# Reading an antibody interface with an AA1-like domain, swap by swap

The target is an AA1-like domain-containing protein from the fungal order Pleosporales, and the binder is an antibody Fv made of VH and VL.

Target sequence: MYLTTAILTTTLLTTLTSATIILGHANYNDGHKDTAVWIQGQDACAYTYMGHDSPCAYNGGNFVASNTFHYRIVNCDNGQPFTLQNEDGSKNAEAVLNPIDDLVHCPGGYTMGQTWVF

Starting design: VH: QVQLVQSGAEVKKPGSSVKVSCKASGGTSSNYLISWVRQAPGQGLEWMGWILIVFGLTNYAQKFQGRVIITADESSNTAYMELNSLKSEDTAVYYCAKFFKKKNDSGTESILGALAIWGQGTMVTVSS VL: DIVLTQTPLSLPVSLGDQASISCRSSQSLLNSNGNTNLHWYLQKPGQSPKLLIYKVSNRFSGVPDRFSGSGSGTDFTLKISRVEAEDLGVYFCSQDSNFPQTTFGAGTKLELK

This is the structural model for those sequences.
């Protein structure tokens, strides 16, 4: 008696969760700053490092967010809004200037400052 | 509570420059967007520009482009407005001002163009 | 630049009157995010301006409920339901709907008859 295995091809519907990306900085006690990204509503203290200057200059603006999705920040020219791109190069969002003057205080003695929201 | 404290009154000659300071105190960050607004005697308000102190990012009103330089010293949370090639019509009170933040459903939002906190003003008189 | 035109330039009132101040924009202030960044200030003699209303109709903290803002697109109104002596001064509208640029109206002086 042979059991024929019916292969059920289930298309796994992955829901693309819309994440709001925050661009800002980490302030350290020695006065240096890291350029930082994190997801709104998640722990800013576990930020993704984007160098010390323009986010576009670090790794070509590419980063992997805590949601495991790949993004790219472009258009860092002076006077223009930064643009967040999806992995396929399509526009996700333009940065909105939204600085928050209360800092997040992190274990290890550094603080996080929000400046732009995508 | 953040407070904005400006430098004292100045009397200047035509063709000279003035640099007005605005110290933000009582806050815990340099993540301030400081706007500069002036008011000639008996006249309305005139926006000149703003600076985001933490990055030195500036934007200027077109009328003042090329004559105004807005800078910051992040370590002291101080913004500066320098106006060059002064004329008698530059006689005014110069204010610095800052946005406020509001908590909403999505967290805290900064209302950047709504200037809730104002410095005391700096009178600049341009006369020969 | 977006021009804001306030009317009237002078508004004589008696205490207890209702007052209405208009601010008209040279173009729509509705931005692509669905926001309208139109704000109102009161400047009393010898003082810095004080924020009254932000984003058309929201009262700033500590502002009495006799102040109300309304409008959309290009036409905006500030109303004072019962004028009190502390309400006298110059009222300015402002906008930053084409951020980062900001403009002010010329002002409306609220004064006793």
């Amino acid at each position: 008696m042979y059991l024929t295995t019916a292969i059920l091809t289930t298309t796994l519907l992955t829901t693309l969760t819309s994440a709001t990306i925050i661009l800002g900085h980490a302030n350290y006690n020695d006065g240096h700053k890291d350029t930082a990204v994190w997801i709104q509503g998640q722990d800013a203290c576990a930020y993704t490092y984007m160098g010390h200057d323009s986010p576009c200059a670090y790794n070509g603006g590419n980063f992997v967010a805590s949601n495991t999705f790949h993004y790219r920040i472009v258009n860092c020219d002076n006077g223009q809004p930064f643009t967040l791109q999806n992995e396929d190069g399509s526009k996700n969002a333009e940065a909105v200037l939204n600085p928050i003057d209360d800092l997040v205080h992190c274990p290890g003695g550094y603080t996080m400052g929000q400046t732009w929201v995508f | 509570q953040v407070q904005l404290v400006q430098s004292g009154a100045e009397v200047k000659k035509p063709g000279s420059s003035v640099k007005v300071s605005c110290k933000a105190s009582g806050g815990t960050s340099s993540n301030y967007l400081i706007s500069w607004v002036r008011q000639a005697p008996g006249q309305g308000l005139e926006w000149m520009g703003w600076i985001l102190i933490v990055f030195g990012l500036t934007n200027y009103a077109q009328k003042f482009q090329g004559r105004v330089i807005i800078t910051a010293d992040e370590s002291s949370n101080t913004a500066y407005m320098e106006l060059n090639s002064l004329k008698s019509e530059d006689t005014a009170v110069y204010y610095c001002a800052k946005f406020f933040k509001k908590k909403n459903d999505s967290g805290t939002e900064s209302i950047l163009g709504a200037l809730a906190i104002w410095g005391q003003g700096t009178m600049v008189t341009v006369s020969s | 630049d977006i021009v804001l035109t306030q009317t009237p330039l002078s508004l004589p009132v008696s205490l207890g009157d209702q007052a209405s101040i208009s601010c008209r924009s040279s173009q729509s202030l509705l931005n692509s995010n669905g926001n309208t960044n139109l704000h109102w200030y009161l400047q009393k003699p010898g003082q810095s301006p004080k924020l009254l209303i932000y984003k058309v109709s929201n009262r700033f903290s500590g502002v009495p409920d006799r102040f109300s803002g309304s409008g959309s697109g290009t036409d905006f109104t500030l109303k004072i339901s019962r004028v009190e002596a502390e309400d006298l001064g110059v009222y300015f509208c402002s906008q930053d709907s084409n951020f980062p640029q900001t403009t002010f109206g010329a002002g409306t002086k609220l004064e006793l008859k």

The site combines a target loop, L97 to D102, with neighboring strand residues such as H25, K33, T115 and W116. Numbering runs sequentially along each chain, without an antibody scheme. Every structure and binding outcome here is computed, with no measurement behind it. Each candidate is made from, and compared with, the best design so far: the incumbent.

## 1. VH N31→S

Does N31→S bring stronger binding than the starting design has? No, predicted binding weakens. In CDR-H1, asparagine hydrogen-bonds to the backbone of target I100 and Q114, whereas the serine candidate has no reliable pose. Serine is probably too short to bridge those two stretches of chain.

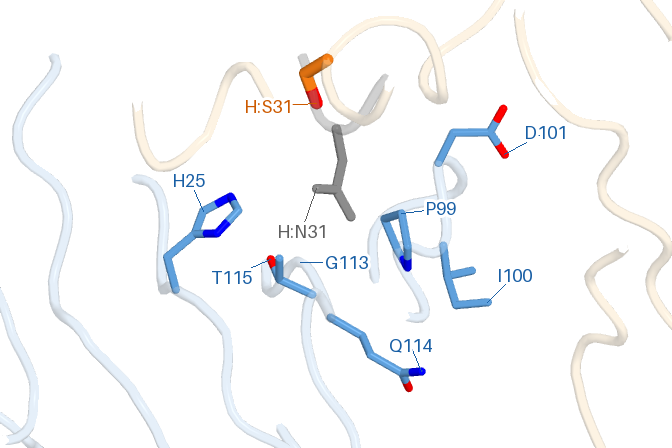
VH N31→S overlaid on the earlier pose near target I100 and Q114, with the old side chain gray, the new one orange and target residues blue. Throughout, dashed lines are the polar contacts of just the one model drawn; the description keeps to bonds found in a majority of the models.

## 2. VH S29→E

What does S29→E do to affinity? The prediction lowers it. This CDR-H1 serine hydrogen-bonds to the backbone of target D101, and with glutamate the complex cannot be modelled confidently. A longer, negative side chain plausibly sits badly beside the acidic target pair D101 and D102.

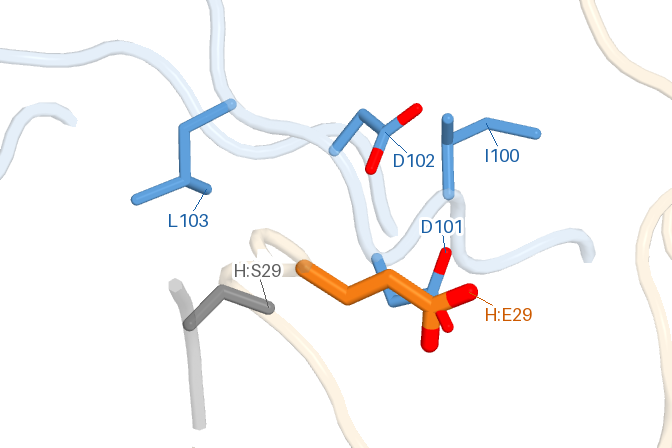
VH S29→E overlaid on the earlier pose near target D101, D102 and L103.

## 3. VH N31→R

Does N31→R raise, lower or preserve binding? It lowers predicted binding. Arginine has plenty of hydrogen-bond donors, yet no dependable pose emerges to replace asparagine's links to target I100 and Q114. With both a shorter and a longer residue failing, the position seems to demand a particular reach.

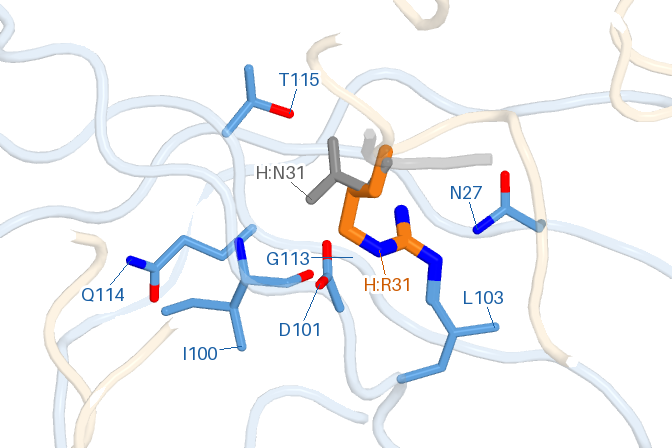
VH N31→R near target I100, D101 and Q114.

## 4. VH F55→W

Would F55→W be worth keeping? Yes, predicted binding improves, and this candidate becomes the incumbent. In CDR-H2, phenylalanine rests against target T115 and W116. Tryptophan keeps both and also reaches target L23 and P55, so its larger ring likely covers more of a mostly nonpolar patch.

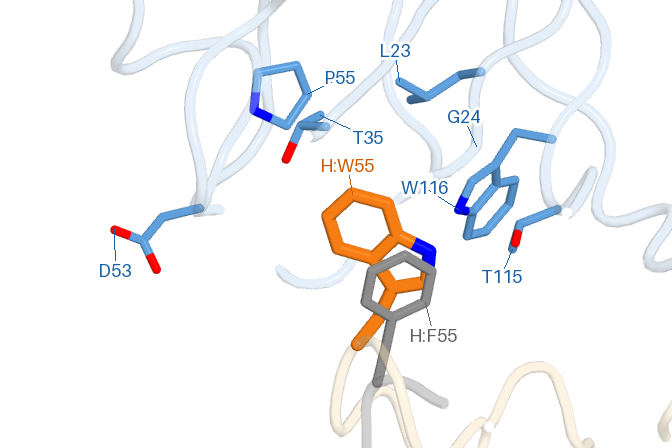
VH F55→W among target L23, P55, T115 and W116.

## 5. VH E109→R

Does E109→R bind more strongly than the incumbent? No, predicted binding falls sharply. This CDR-H3 glutamate has no persistent contact with the target, yet the arginine candidate lacks a trustworthy pose. Contacts do not explain this. Perhaps another positive charge unsettles a loop that already carries VH K101, K102 and K103.

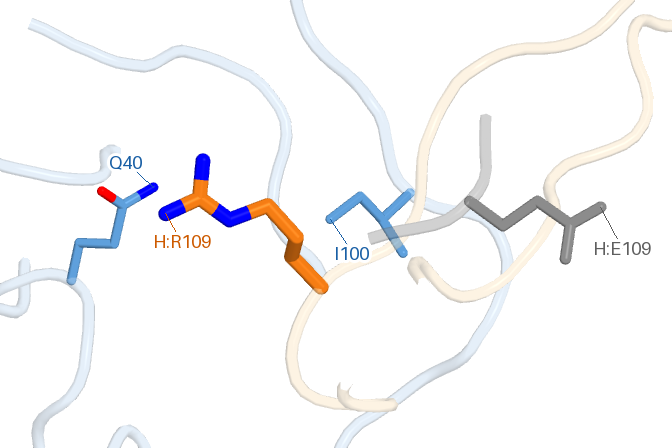
VH E109→R overlaid on the earlier pose near target Q40 and I100.

## 6. VH N31→D

What happens to affinity with N31→D? It drops steeply in the prediction. In the incumbent, asparagine hydrogen-bonds to target T115 as well as the backbone of I100 and Q114; aspartate yields no confident complex. It has nearly the same shape but trades the amide's donor group for a negative charge, suggesting that donating hydrogen bonds matters alongside reach.

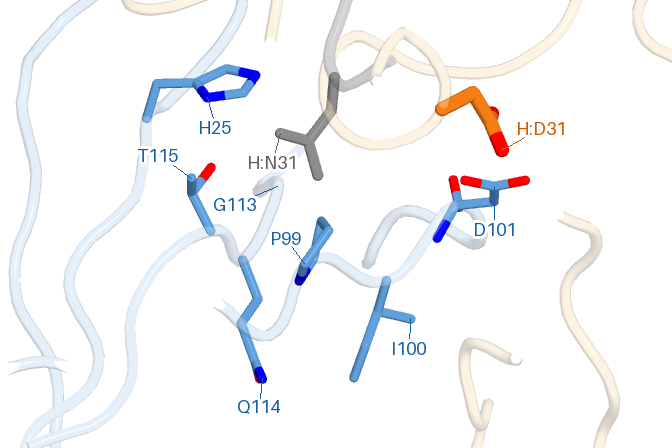
VH N31→D overlaid on the earlier pose near target I100, Q114 and T115.

## 7. VH K101→S

Is binding raised, lowered or preserved by K101→S? It is predicted to be much lower. This CDR-H3 lysine hydrogen-bonds to target N98, lies against N98 and I100, and pairs backbone to backbone with target D101. With serine, the pose becomes uncertain, probably because so short a side chain cannot lie along the target loop.

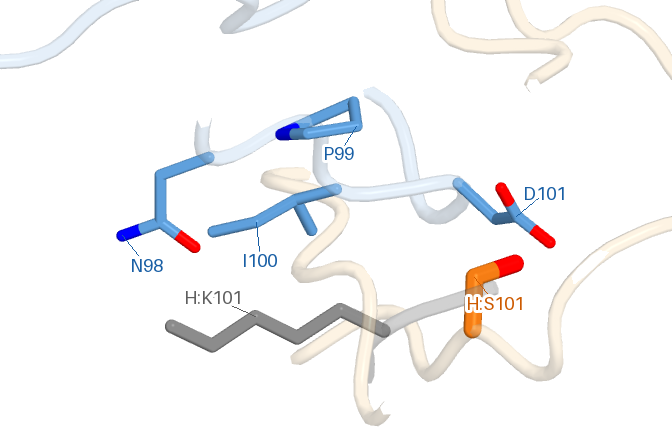
VH K101→S overlaid on the earlier pose near target N98, I100 and D101.

## 8. VH L52→M

If L52→M were adopted, would it help? No, predicted binding declines. In the incumbent, this CDR-H2 leucine leans on target T115. Methionine touches both T115 and P99, but nearby VH V54 loses its packing against target K33. The longer, more flexible chain may disturb its neighbors enough to outweigh the added contact.

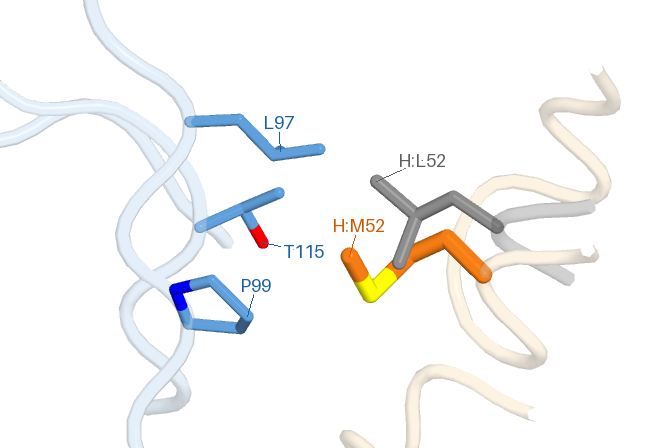
VH L52→M beside target L97, P99 and T115.

## 9. VH K102→D

Does K102→D strengthen binding? No, predicted binding roughly matches the incumbent's, so the swap is not kept. The CDR-H3 lysine only grazes target D102, and aspartate makes no lasting contact, while VH K101 comes away from target I100. In this pose, the position seems peripheral enough to tolerate a charge reversal.

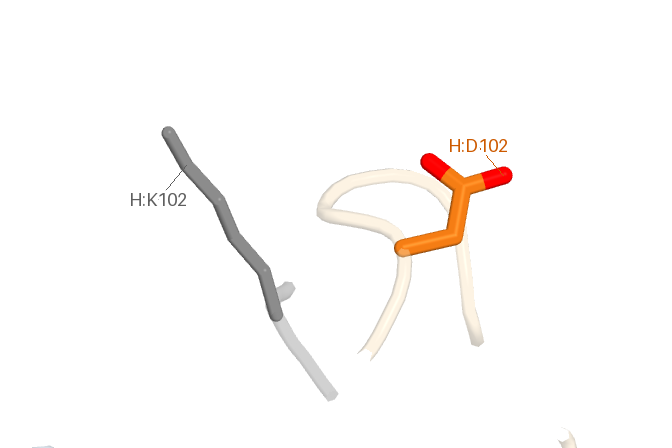
VH K102→D with the old binder overlaid on the new pose, and no target residue near enough to draw.

## 10. VH S29→T

What does S29→T do to affinity? It leaves predicted affinity about unchanged, and the incumbent stays. Serine now sits against target L103, while threonine just brushes D101 and L103. Unlike glutamate, threonine remains small and neutral, which may be why it is tolerated.

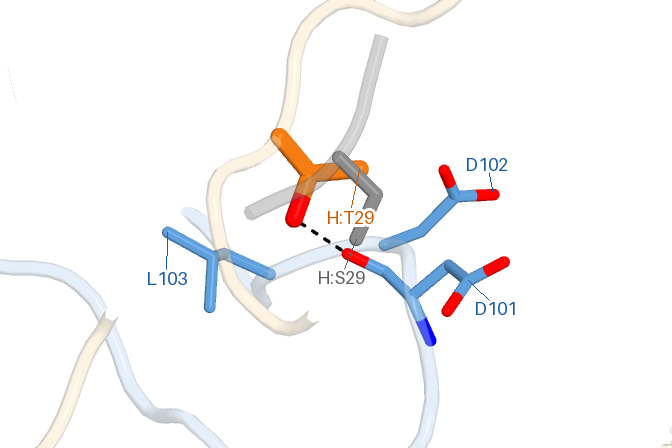
VH S29→T near target D101 and L103, with the old binder overlaid on the new pose.

## 11. VH L57→Q

Does L57→Q raise, lower or preserve binding? The model lowers it. This CDR-H2 leucine packs against target W116, whereas glutamine only skims W116, N78, G79 and Q80. Glancing contacts from a polar side chain appear to be a poor substitute for nonpolar packing on an aromatic ring.

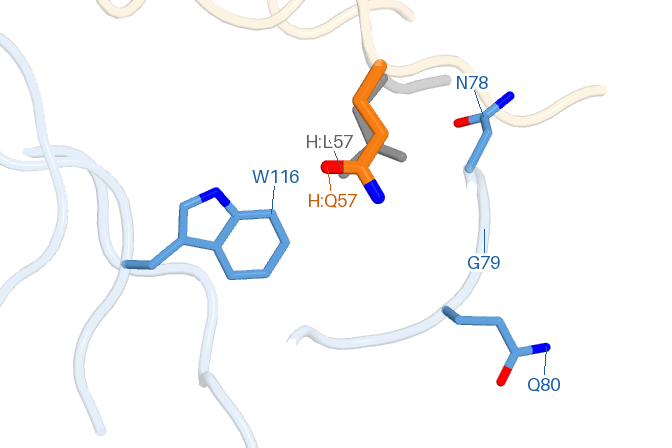
VH L57→Q near target N78, G79, Q80 and W116.

## 12. VH K101→Q

Would K101→Q be worth adopting? Yes, predicted binding improves, and the new incumbent carries F55→W + K101→Q. Lysine's contacts with target N98 give way to a hydrogen bond to the backbone of P99 and packing along P99, I100 and D101. The backbone pairing with target D101 survives.

The gain comes even though VH L52 leaves target T115 and VH L57 leaves W116. Set beside serine, this suggests that the position needs length and hydrogen bonding more than positive charge.

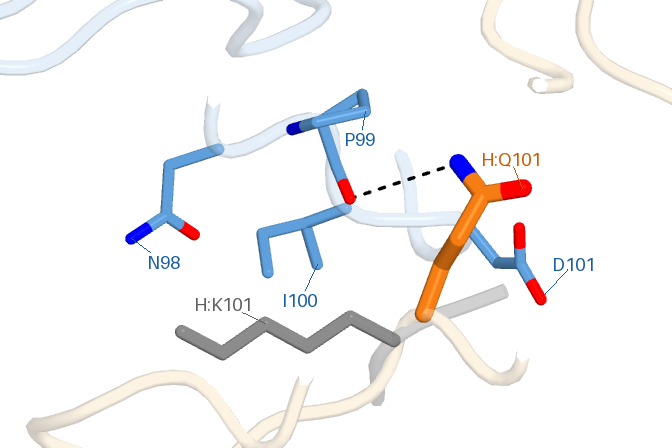
VH K101→Q along target N98, P99, I100 and D101.

## 13. VH L52→V

Does L52→V outdo the incumbent? No, predicted binding is far weaker. Leucine now rests on target P99; valine meets L97 instead, and the pose shifts. VH W55 gains packing on target L23 and P55, and VH L57 on W116. However, VH Q101 loses its backbone bond to target D101, and VH K103 leaves I100.

Since methionine also fares worse, leucine's particular shape may be what keeps the binder aligned with the target loop.

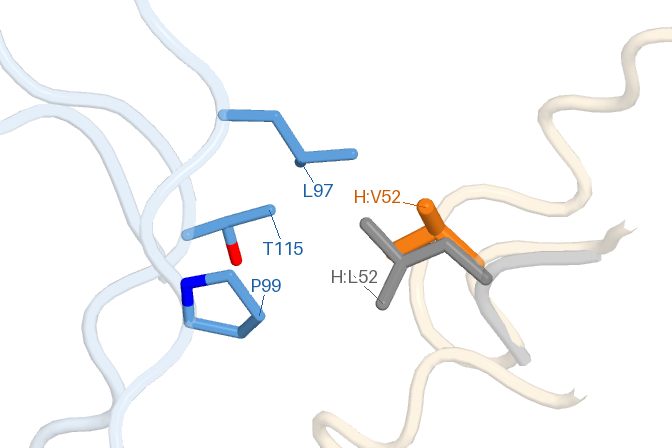
VH L52→V beside target L97, P99 and T115.

## 14. VH V54→S

What does V54→S do to affinity? It raises predicted affinity, and the swap joins the incumbent. In CDR-H2, valine packs against target H25 and K33, while serine hydrogen-bonds to K33 through its own backbone. VH W55 picks up target L23 and H25, and VH L57 regains W116. The smaller residue plausibly makes room for its neighbors to settle.

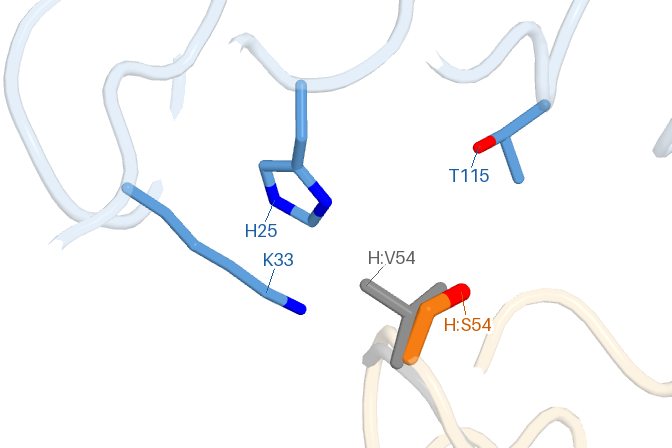
VH V54→S near target H25, K33 and T115.

## 15. VH L112→Y

Is binding raised, lowered or preserved by L112→Y? It is lowered in the prediction. This CDR-H3 leucine sits on target P99. Tyrosine instead packs against N98 and hydrogen-bonds to it and to the backbone of L97. Meanwhile, VH Q101 loses both hydrogen bonds to target D101, and VH K102 loses a salt bridge it has by now formed with D102. The bulky ring seems to gain its bonds at the expense of the rest of CDR-H3.

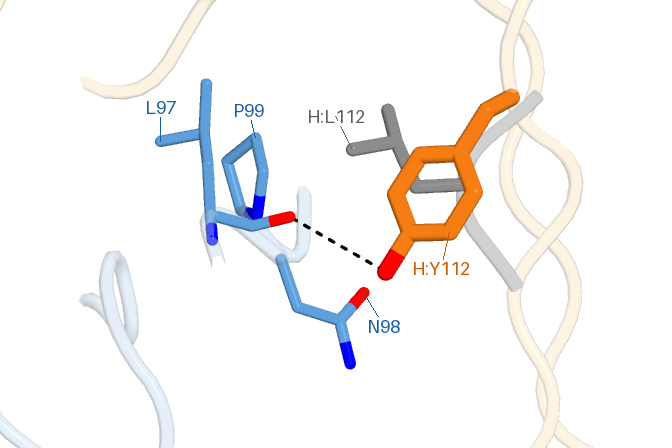
VH L112→Y beside target L97, N98 and P99.

## What this target wants

The best design carries VH V54→S + F55→W + K101→Q. It has a confidently modelled interface and is predicted to bind far better than the start.

Final design: VH: QVQLVQSGAEVKKPGSSVKVSCKASGGTSSNYLISWVRQAPGQGLEWMGWILISWGLTNYAQKFQGRVIITADESSNTAYMELNSLKSEDTAVYYCAKFFQKKNDSGTESILGALAIWGQGTMVTVSS VL: DIVLTQTPLSLPVSLGDQASISCRSSQSLLNSNGNTNLHWYLQKPGQSPKLLIYKVSNRFSGVPDRFSGSGSGTDFTLKISRVEAEDLGVYFCSQDSNFPQTTFGAGTKLELK

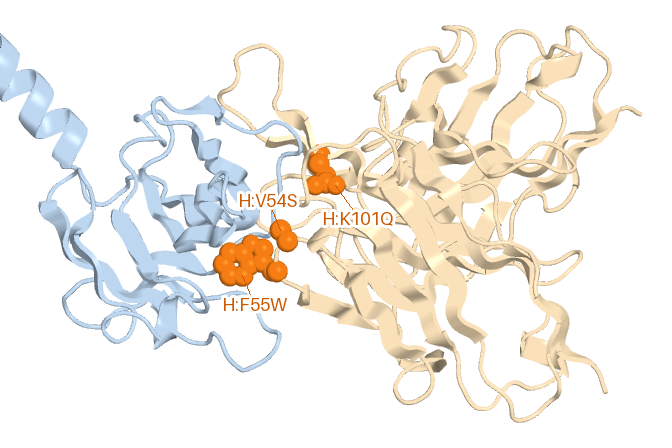
The whole final complex, with the target pale blue, the binder pale orange and side chains that differ from the start as orange spheres.

On the strand side, the predictions favor a large aromatic at VH 55, where tryptophan covers target L23, G24, H25, P55, F82, T115 and W116 and hydrogen-bonds to T115. They favor a small serine beside it at VH 54, and leucine at VH 57 against target W116.

Along the target loop, they favor neutral amides: VH N31 linking target I100 to Q114 and T115, and VH Q101 running along P99 to D101. Leucines at VH 52 and 112 suit target P99, and VH 29 does best small and neutral. The final model also has VH L33, VH W50 and VL F99 around target L97, and salt bridges from VH E74 to target K33 and VH K98 to D101, though no swap tests these.

The predictions argue against replacing VH N31, resizing the leucines on target P99, shortening VH 101 to serine, making VH 57 polar, or placing glutamate at VH 29 or arginine at VH 109. Above all, they disfavor new local contacts that cost CDR-H3 its hold on target I100 to D102.